Tuning a nanobody against a Dyadobacter lipoprotein

A glutamate on a strand of the target, a Dyadobacter lipoprotein, faces the nanobody's CDR1 loop. Beside it, CDR3 meets a mixture of nonpolar and charged side chains.

Target: MKAQKLPLLISLLLVAGSNACEPGPGRKDINCTEEFRTVGVKISGEPLSDYYTIRLSTSDTIRAKPGIEPSSGWYWILDDSYKELLKNRKEVFRFIGKRGNATVVDEEYLIEADHCHINKVSGKDEI

Starting nanobody: QVQLQESGGGLVQAGDSLRLSCAASGRNFSNYYYGWFRQAPGKEREFVAASDDSTHYADSVKGRFTISRNNAKNTVYLQMNSLKPEDTAVYYCVAGPIVGNVDVSDPSEYDYWGQGTQVTVSS

That glutamate is Glu108, with each chain numbered sequentially rather than by an antibody scheme. All structures and binding effects here are model predictions, and experiments might show otherwise. Each variant is made from the current lead and compared with it, beginning with the starting nanobody.

1. Asp111, in the binder's CDR3, has no lasting contact with the target. Does D111S favour binding or disfavour it? The prediction favours it, and this variant becomes the current lead. Ser111 makes no stable contact either. The binder settles differently, but the contacts do not explain the gain.

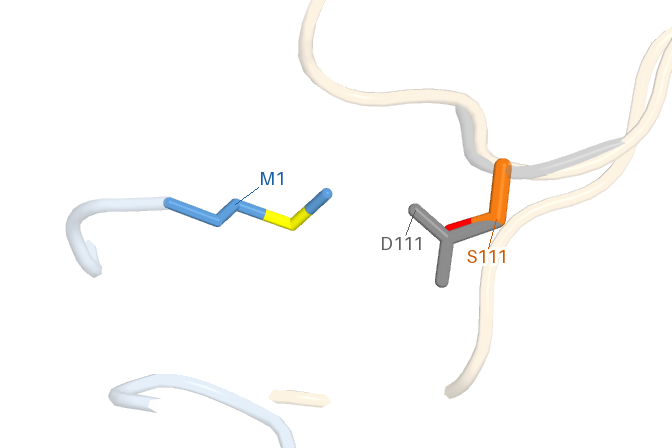
D111S near target Met1, with the old binder laid onto the new pose, the old side chain gray, the new one orange and the target residue blue. Dashes in these pictures mark polar contacts in a single prediction; only those that persist from model to model count as bonds in the text.

2. The binder's Ser108, also in CDR3, has no regular partner on the target. Does the S108T variant bind more tightly or more loosely? Neither: predicted binding is about the same, so serine stays. Threonine finds no partner either, which probably explains why its extra methyl group matters little.

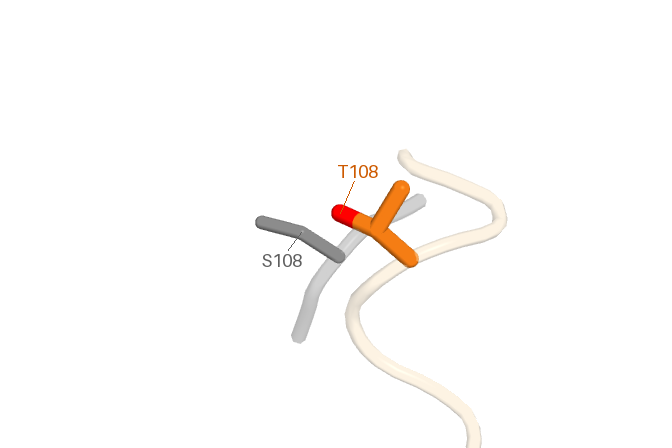
S108T, with no target residue near enough to draw.

3. CDR1's Asn31 rests against target Val92 and hydrogen-bonds to Glu108 and Ser122, while CDR3's Val99 touches target Leu56 and Ser57. Do N31H and V99A leave binding intact? Yes, and they improve it in the model, so both are kept. In a shifted pose, His31 retains the asparagine's contacts and also lies against target Glu108, Leu110 and Ser122. Ala99 now meets target Glu91. The ring may fill this polar and nonpolar patch better, though neither swap can be credited alone.

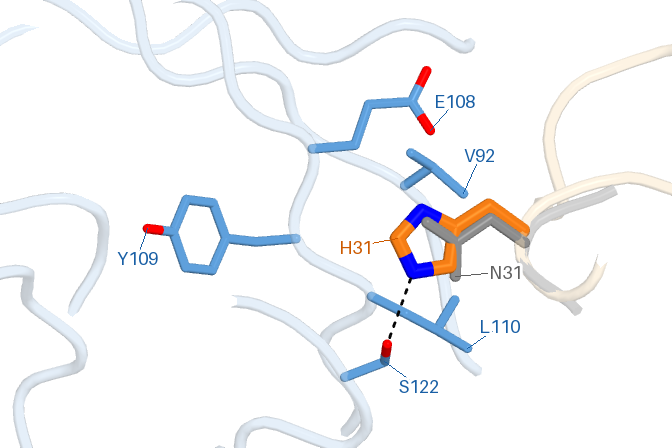
N31H among target Val92, Glu108, Tyr109, Leu110 and Ser122.

4. In CDR3, Ile98 nestles against target Lys90 and Leu110 and shares a backbone hydrogen bond with Val92. Gly100 only grazes target Arg89, Lys90 and Glu91. Does I98L with G100L improve binding? No, predicted binding declines sharply, and the lead stands. The pose moves, with Leu100 touching target Arg89 and Glu91 and making a backbone hydrogen bond to the latter. Ala99 trades target Glu91 for Ser57, and Leu98 keeps only Leu110. Losing the backbone pairing may outweigh the new contacts.

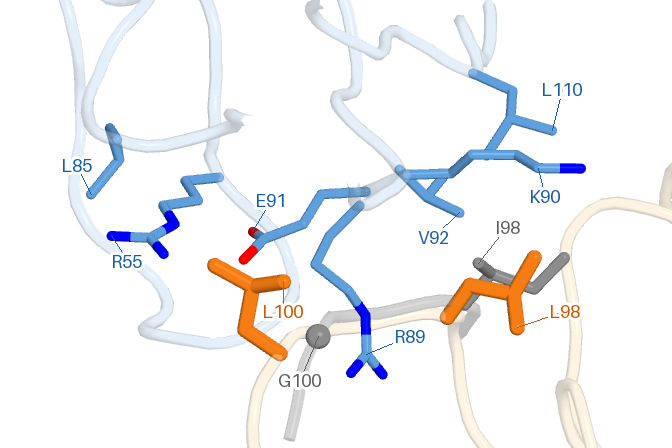
I98L and G100L with target Arg89, Lys90, Glu91, Val92 and Leu110.

5. CDR1's Asn28 just brushes target Glu108 and Ser122. Is N28P a favourable swap? Yes, it is predicted to be, and it joins the lead. The pose adjusts, and Pro28 sits against target Glu108. Proline restricts the backbone, so it may also hold the loop in a useful shape.

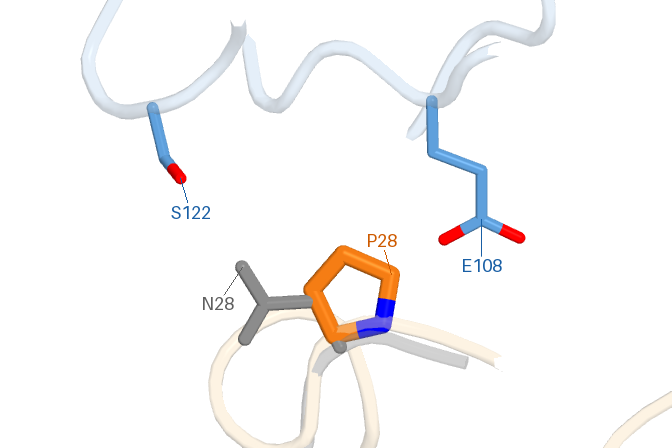
N28P beside target Glu108 and Ser122.

6. CDR1's Arg27 forms salt bridges with target Asp106 and Glu108, leans on Glu108 and hydrogen-bonds to the Asp106 backbone, close to the target's positive Arg94. Does R27N favour binding or disfavour it? The model strongly disfavours it, so arginine stays. Asn27 touches and hydrogen-bonds to target Glu108 but loses Asp106. A short, neutral amide apparently cannot replace a charge spanning both acids.

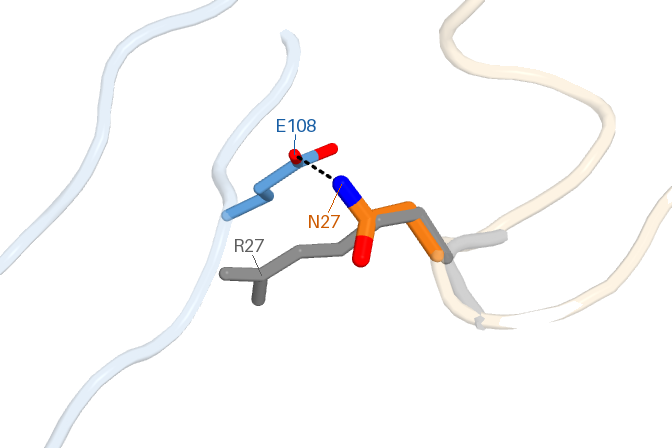
R27N near target Glu108, with the old binder laid onto the new pose.

7. The binder's Pro28 rests on target Glu108. Does the P28H variant bind more tightly or more loosely? Much more loosely, by prediction, so proline is retained. His28 only skims target Glu108 and Ser122, as asparagine does, suggesting that proline's close fit or rigidity is what counts.

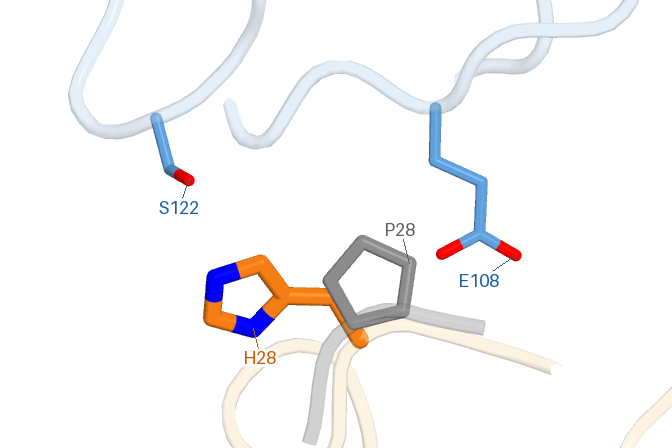
P28H beside target Glu108 and Ser122.

8. In CDR1, Ser30 lightly touches target Leu110 and Ser122, while Tyr32 lies against target Glu108 and hydrogen-bonds to it. Do S30N and Y32K leave binding intact? No, they severely impair computed binding, and both are dropped. The model cannot place this variant reliably, so its contacts are unknown. Losing the tyrosine is one possible cause.

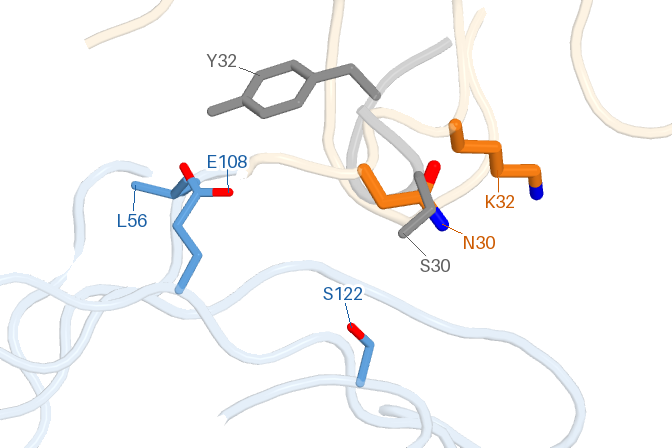
S30N and Y32K near target Leu56, Glu108 and Ser122, with the variant laid onto the earlier pose.

9. The binder's Tyr32 holds target Glu108, and CDR3's Pro97 touches target Leu56 and Val92. Does Y32R with P97L improve binding? No, predicted binding declines, and the lead is unchanged. Arg32 forms a salt bridge with target Glu108, and Leu97 keeps proline's partners. However, the binder's Ile98 moves to target Ser57, Arg89 and Glu91, giving up Lys90, Leu110 and the Val92 backbone bond. That rearrangement may cost more than the salt bridge returns.

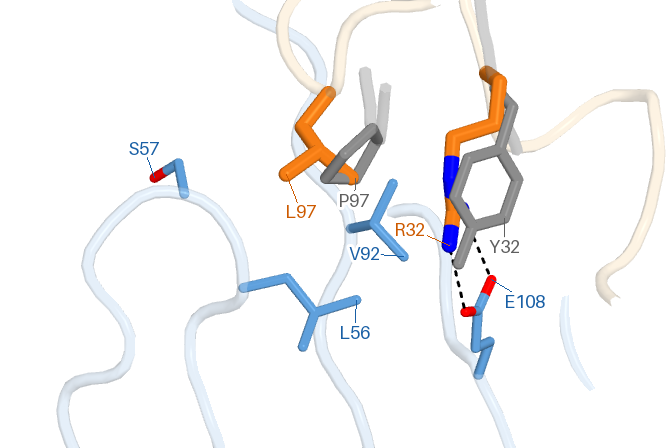
Y32R and P97L with target Leu56, Ser57, Val92 and Glu108.

10. The binder's Arg27 bridges target Asp106 and Glu108. Its His31 fits among target Val92, Tyr109 and Leu110, hydrogen-bonding to Glu108 and Ser122. Is R27L with H31F a favourable change? No, it is predicted to be highly unfavourable and is discarded. No dependable pose emerges, but neither new side chain can form salt bridges or ordinary hydrogen bonds, which plausibly accounts for the loss.

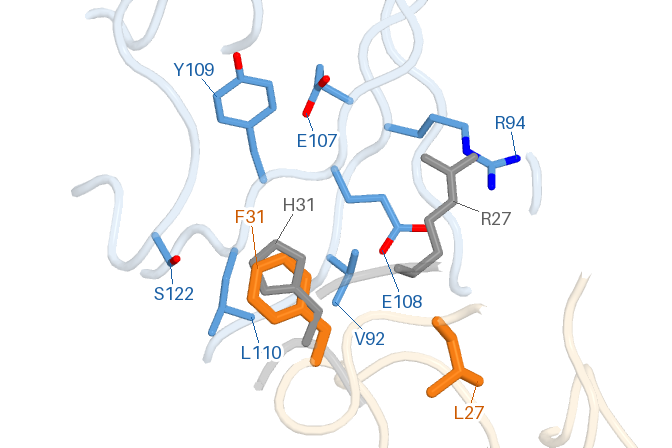
R27L and H31F with target Val92, Arg94, Glu108, Leu110 and Ser122.

11. The binder's Ile98 touches target Lys90 and Leu110 while pairing with the Val92 backbone. Does I98E favour binding or disfavour it? The prediction heavily disfavours it, and isoleucine stays. Glu98 keeps the backbone bond and target Leu110 but loses Lys90, despite their opposite charges. This spot seems to need nonpolar contact with the lysine's hydrocarbon stem, and partly burying a carboxylate is probably costly.

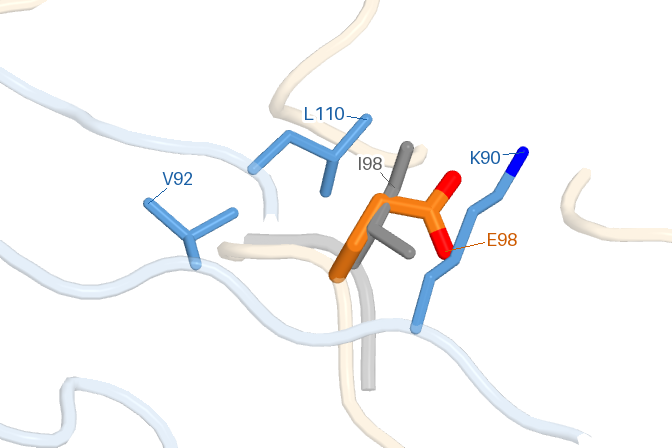
I98E with target Lys90, Val92 and Leu110.

12. In CDR3, Gly96 has no persistent target contact, and Asn101 scarcely reaches target Arg89. Does the variant with G96I and N101D bind more tightly or more loosely? More tightly in the model, making it the current lead. Asp101 forms a salt bridge with target Arg89, while Ile96 finds no lasting partner. The charge pair is the visible explanation, though isoleucine could contribute by shaping the loop.

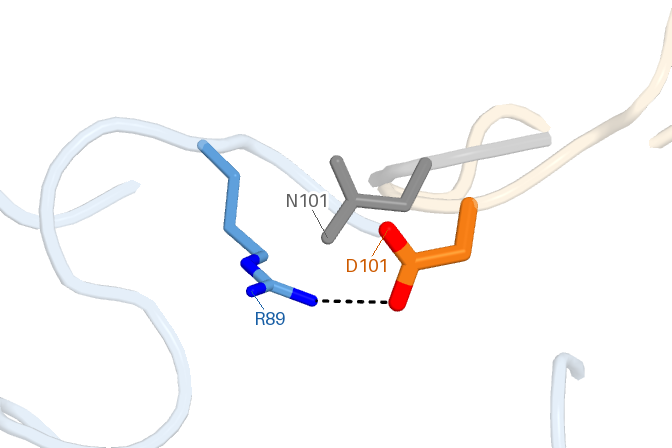
N101D beside target Arg89.

13. The binder's Arg27 pairs with target Asp106 and Glu108, while Ser30 grazes target Leu110 and Ser122. Do R27L and S30D leave binding intact? No, predicted binding is badly impaired, and neither is kept. Leu27 loses steady contact altogether, and Asp30 remains peripheral. The missing salt bridges are the likely cause, although another acid near target Glu108 could add to the harm.

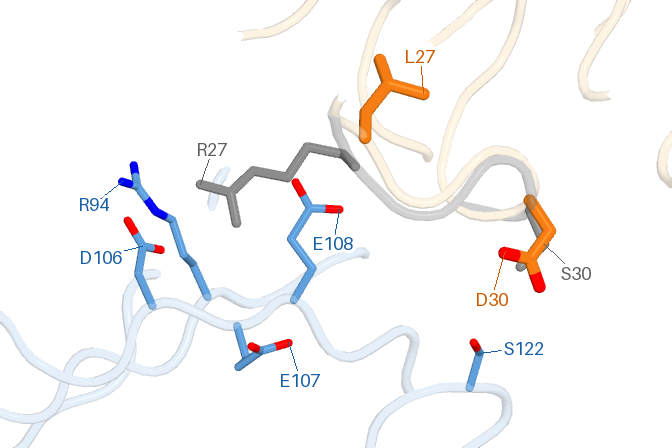
R27L and S30D with target Arg94, Asp106, Glu107, Glu108 and Ser122.

14. The binder's Tyr32 hydrogen-bonds to target Glu108, and Ile98 engages target Lys90, Val92 and Leu110. Does Y32L with I98L improve binding? No, computed binding falls steeply, so the lead holds. The pose is too uncertain to read. Leucine lacks tyrosine's hydroxyl and branches differently from isoleucine, and either difference could matter.

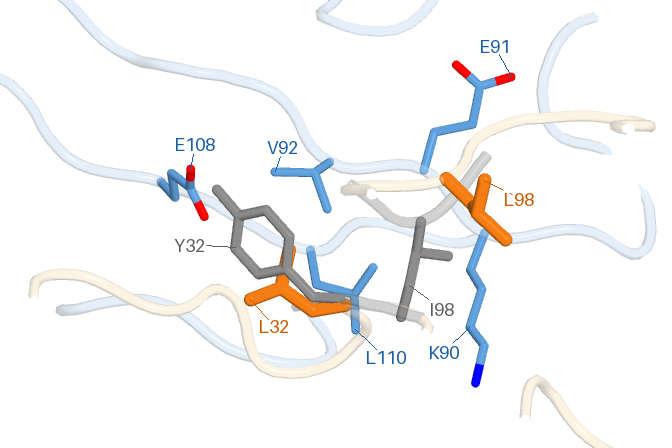
Y32L and I98L near target Lys90, Val92, Glu108 and Leu110, with the variant laid onto the earlier pose.

15. With the same binder residues meeting target Glu108 and the patch around Val92, is Y32N with I98Y a favourable change? No, the prediction is very unfavourable, and the pair is set aside. Tyr98 keeps isoleucine's contacts and adds target Glu91, but Asn32 has no stable partner. As the pose shifts, Arg27 loses its bond to the target's Asp106 backbone, and Ala99 trades target Glu91 for Ser57. A loosened CDR1 may be responsible, though either swap could drive the shift.

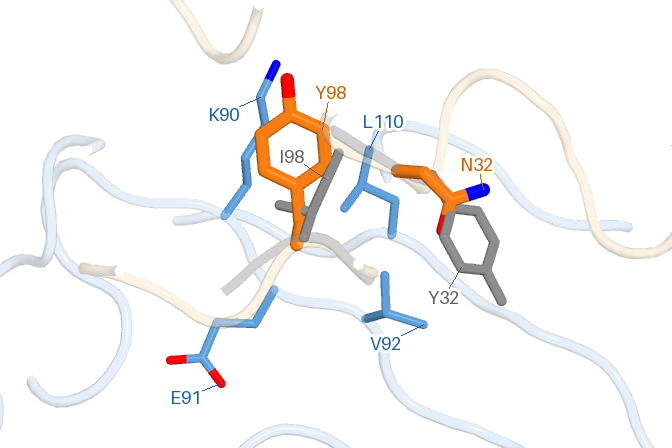
Y32N and I98Y near target Lys90, Glu91, Val92 and Leu110, with the old binder laid onto the new pose.

16. The binder's Arg27 spans target Asp106 and Glu108 next to Arg94. Does R27Y favour binding or disfavour it? The model disfavours it, and arginine remains. Tyr27 lies against all of those residues and hydrogen-bonds to target Asp106. Its broad ring seems to compensate only partly for the lost charge.

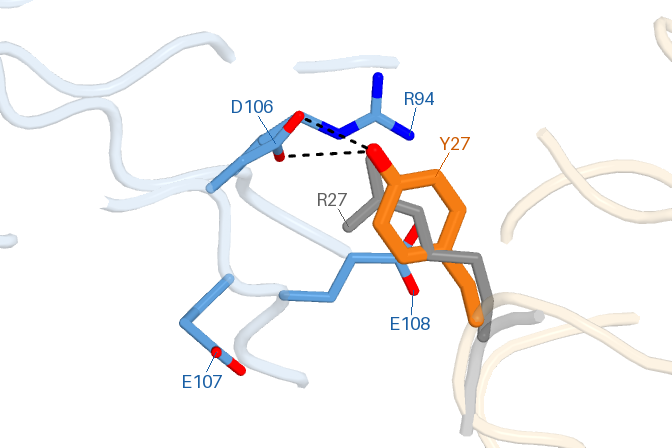
R27Y with target Arg94, Asp106, Glu107 and Glu108.

17. R27Q replaces the same salt-bridging arginine with an amide. Does this variant bind more tightly or more loosely? It is expected to bind more loosely and is not carried forward. Gln27 merely rests on target Glu108, again suggesting that the acidic pair prefers a positive partner.

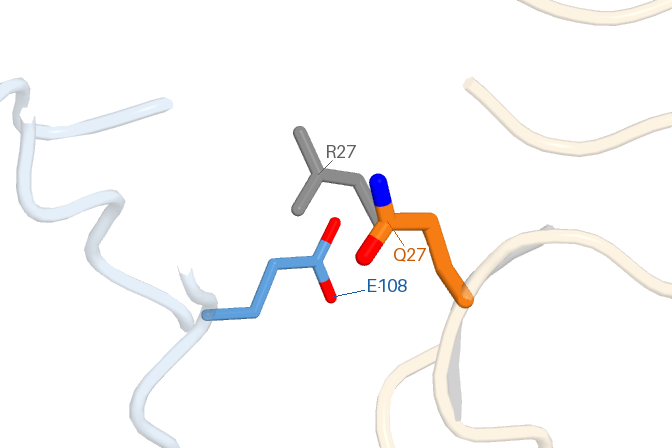
R27Q near target Glu108, with the old binder laid onto the new pose.

18. CDR1's Tyr33 makes only glancing contact with target Lys90. Does Y33W leave binding intact? Yes, predicted binding is essentially untouched, and the lead keeps tyrosine. Trp33 has no consistent target contact, so this position probably contributes little directly.

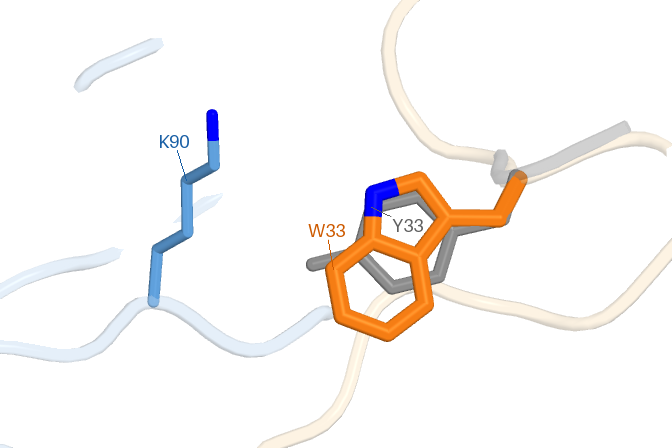
Y33W near target Lys90.

The best design carries N28P, N31H, G96I, V99A, N101D and D111S. It is predicted to bind far better than the starting nanobody, with a confidently modelled interface.

Final nanobody: QVQLQESGGGLVQAGDSLRLSCAASGRPFSHYYYGWFRQAPGKEREFVAASDDSTHYADSVKGRFTISRNNAKNTVYLQMNSLKPEDTAVYYCVAIPIAGDVDVSDPSEYSYWGQGTQVTVSS

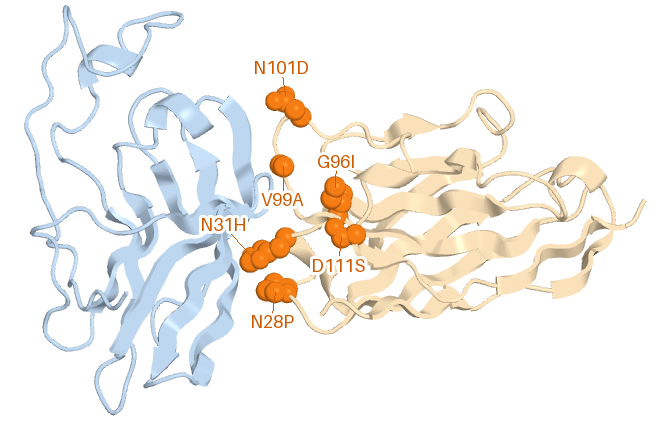
The final complex, with the target pale blue, the binder pale orange and side chains that differ from the start as orange spheres.

The predictions favour a CDR1 built around target Glu108. They call for a long, positive Arg27 that also reaches target Asp106, a compact Pro28, and rings able to hydrogen-bond at His31 and Tyr32.

In CDR3, they favour nonpolar Ile98 against target Lys90 and Leu110, its backbone paired with Val92. On either side, Pro97 meets target Leu56 and Val92, and a small Ala99 meets Glu91. Binder acids complement the basic edge of the site, with Asp101 pairing with target Arg89 and CDR2's unchanged Asp53 with Lys90. His31, Ile96, Ala99 and Asp101 arrive in paired swaps, so their separate worth is uncertain, and Ser111 helps for no visible reason.

Conservative swaps at binder positions 33 and 108 appear tolerated. The predictions argue against neutral replacements for Arg27, histidine at 28, an acid at 98, and combinations that remove Tyr32 or dislodge Ile98, even when new contacts appear in exchange.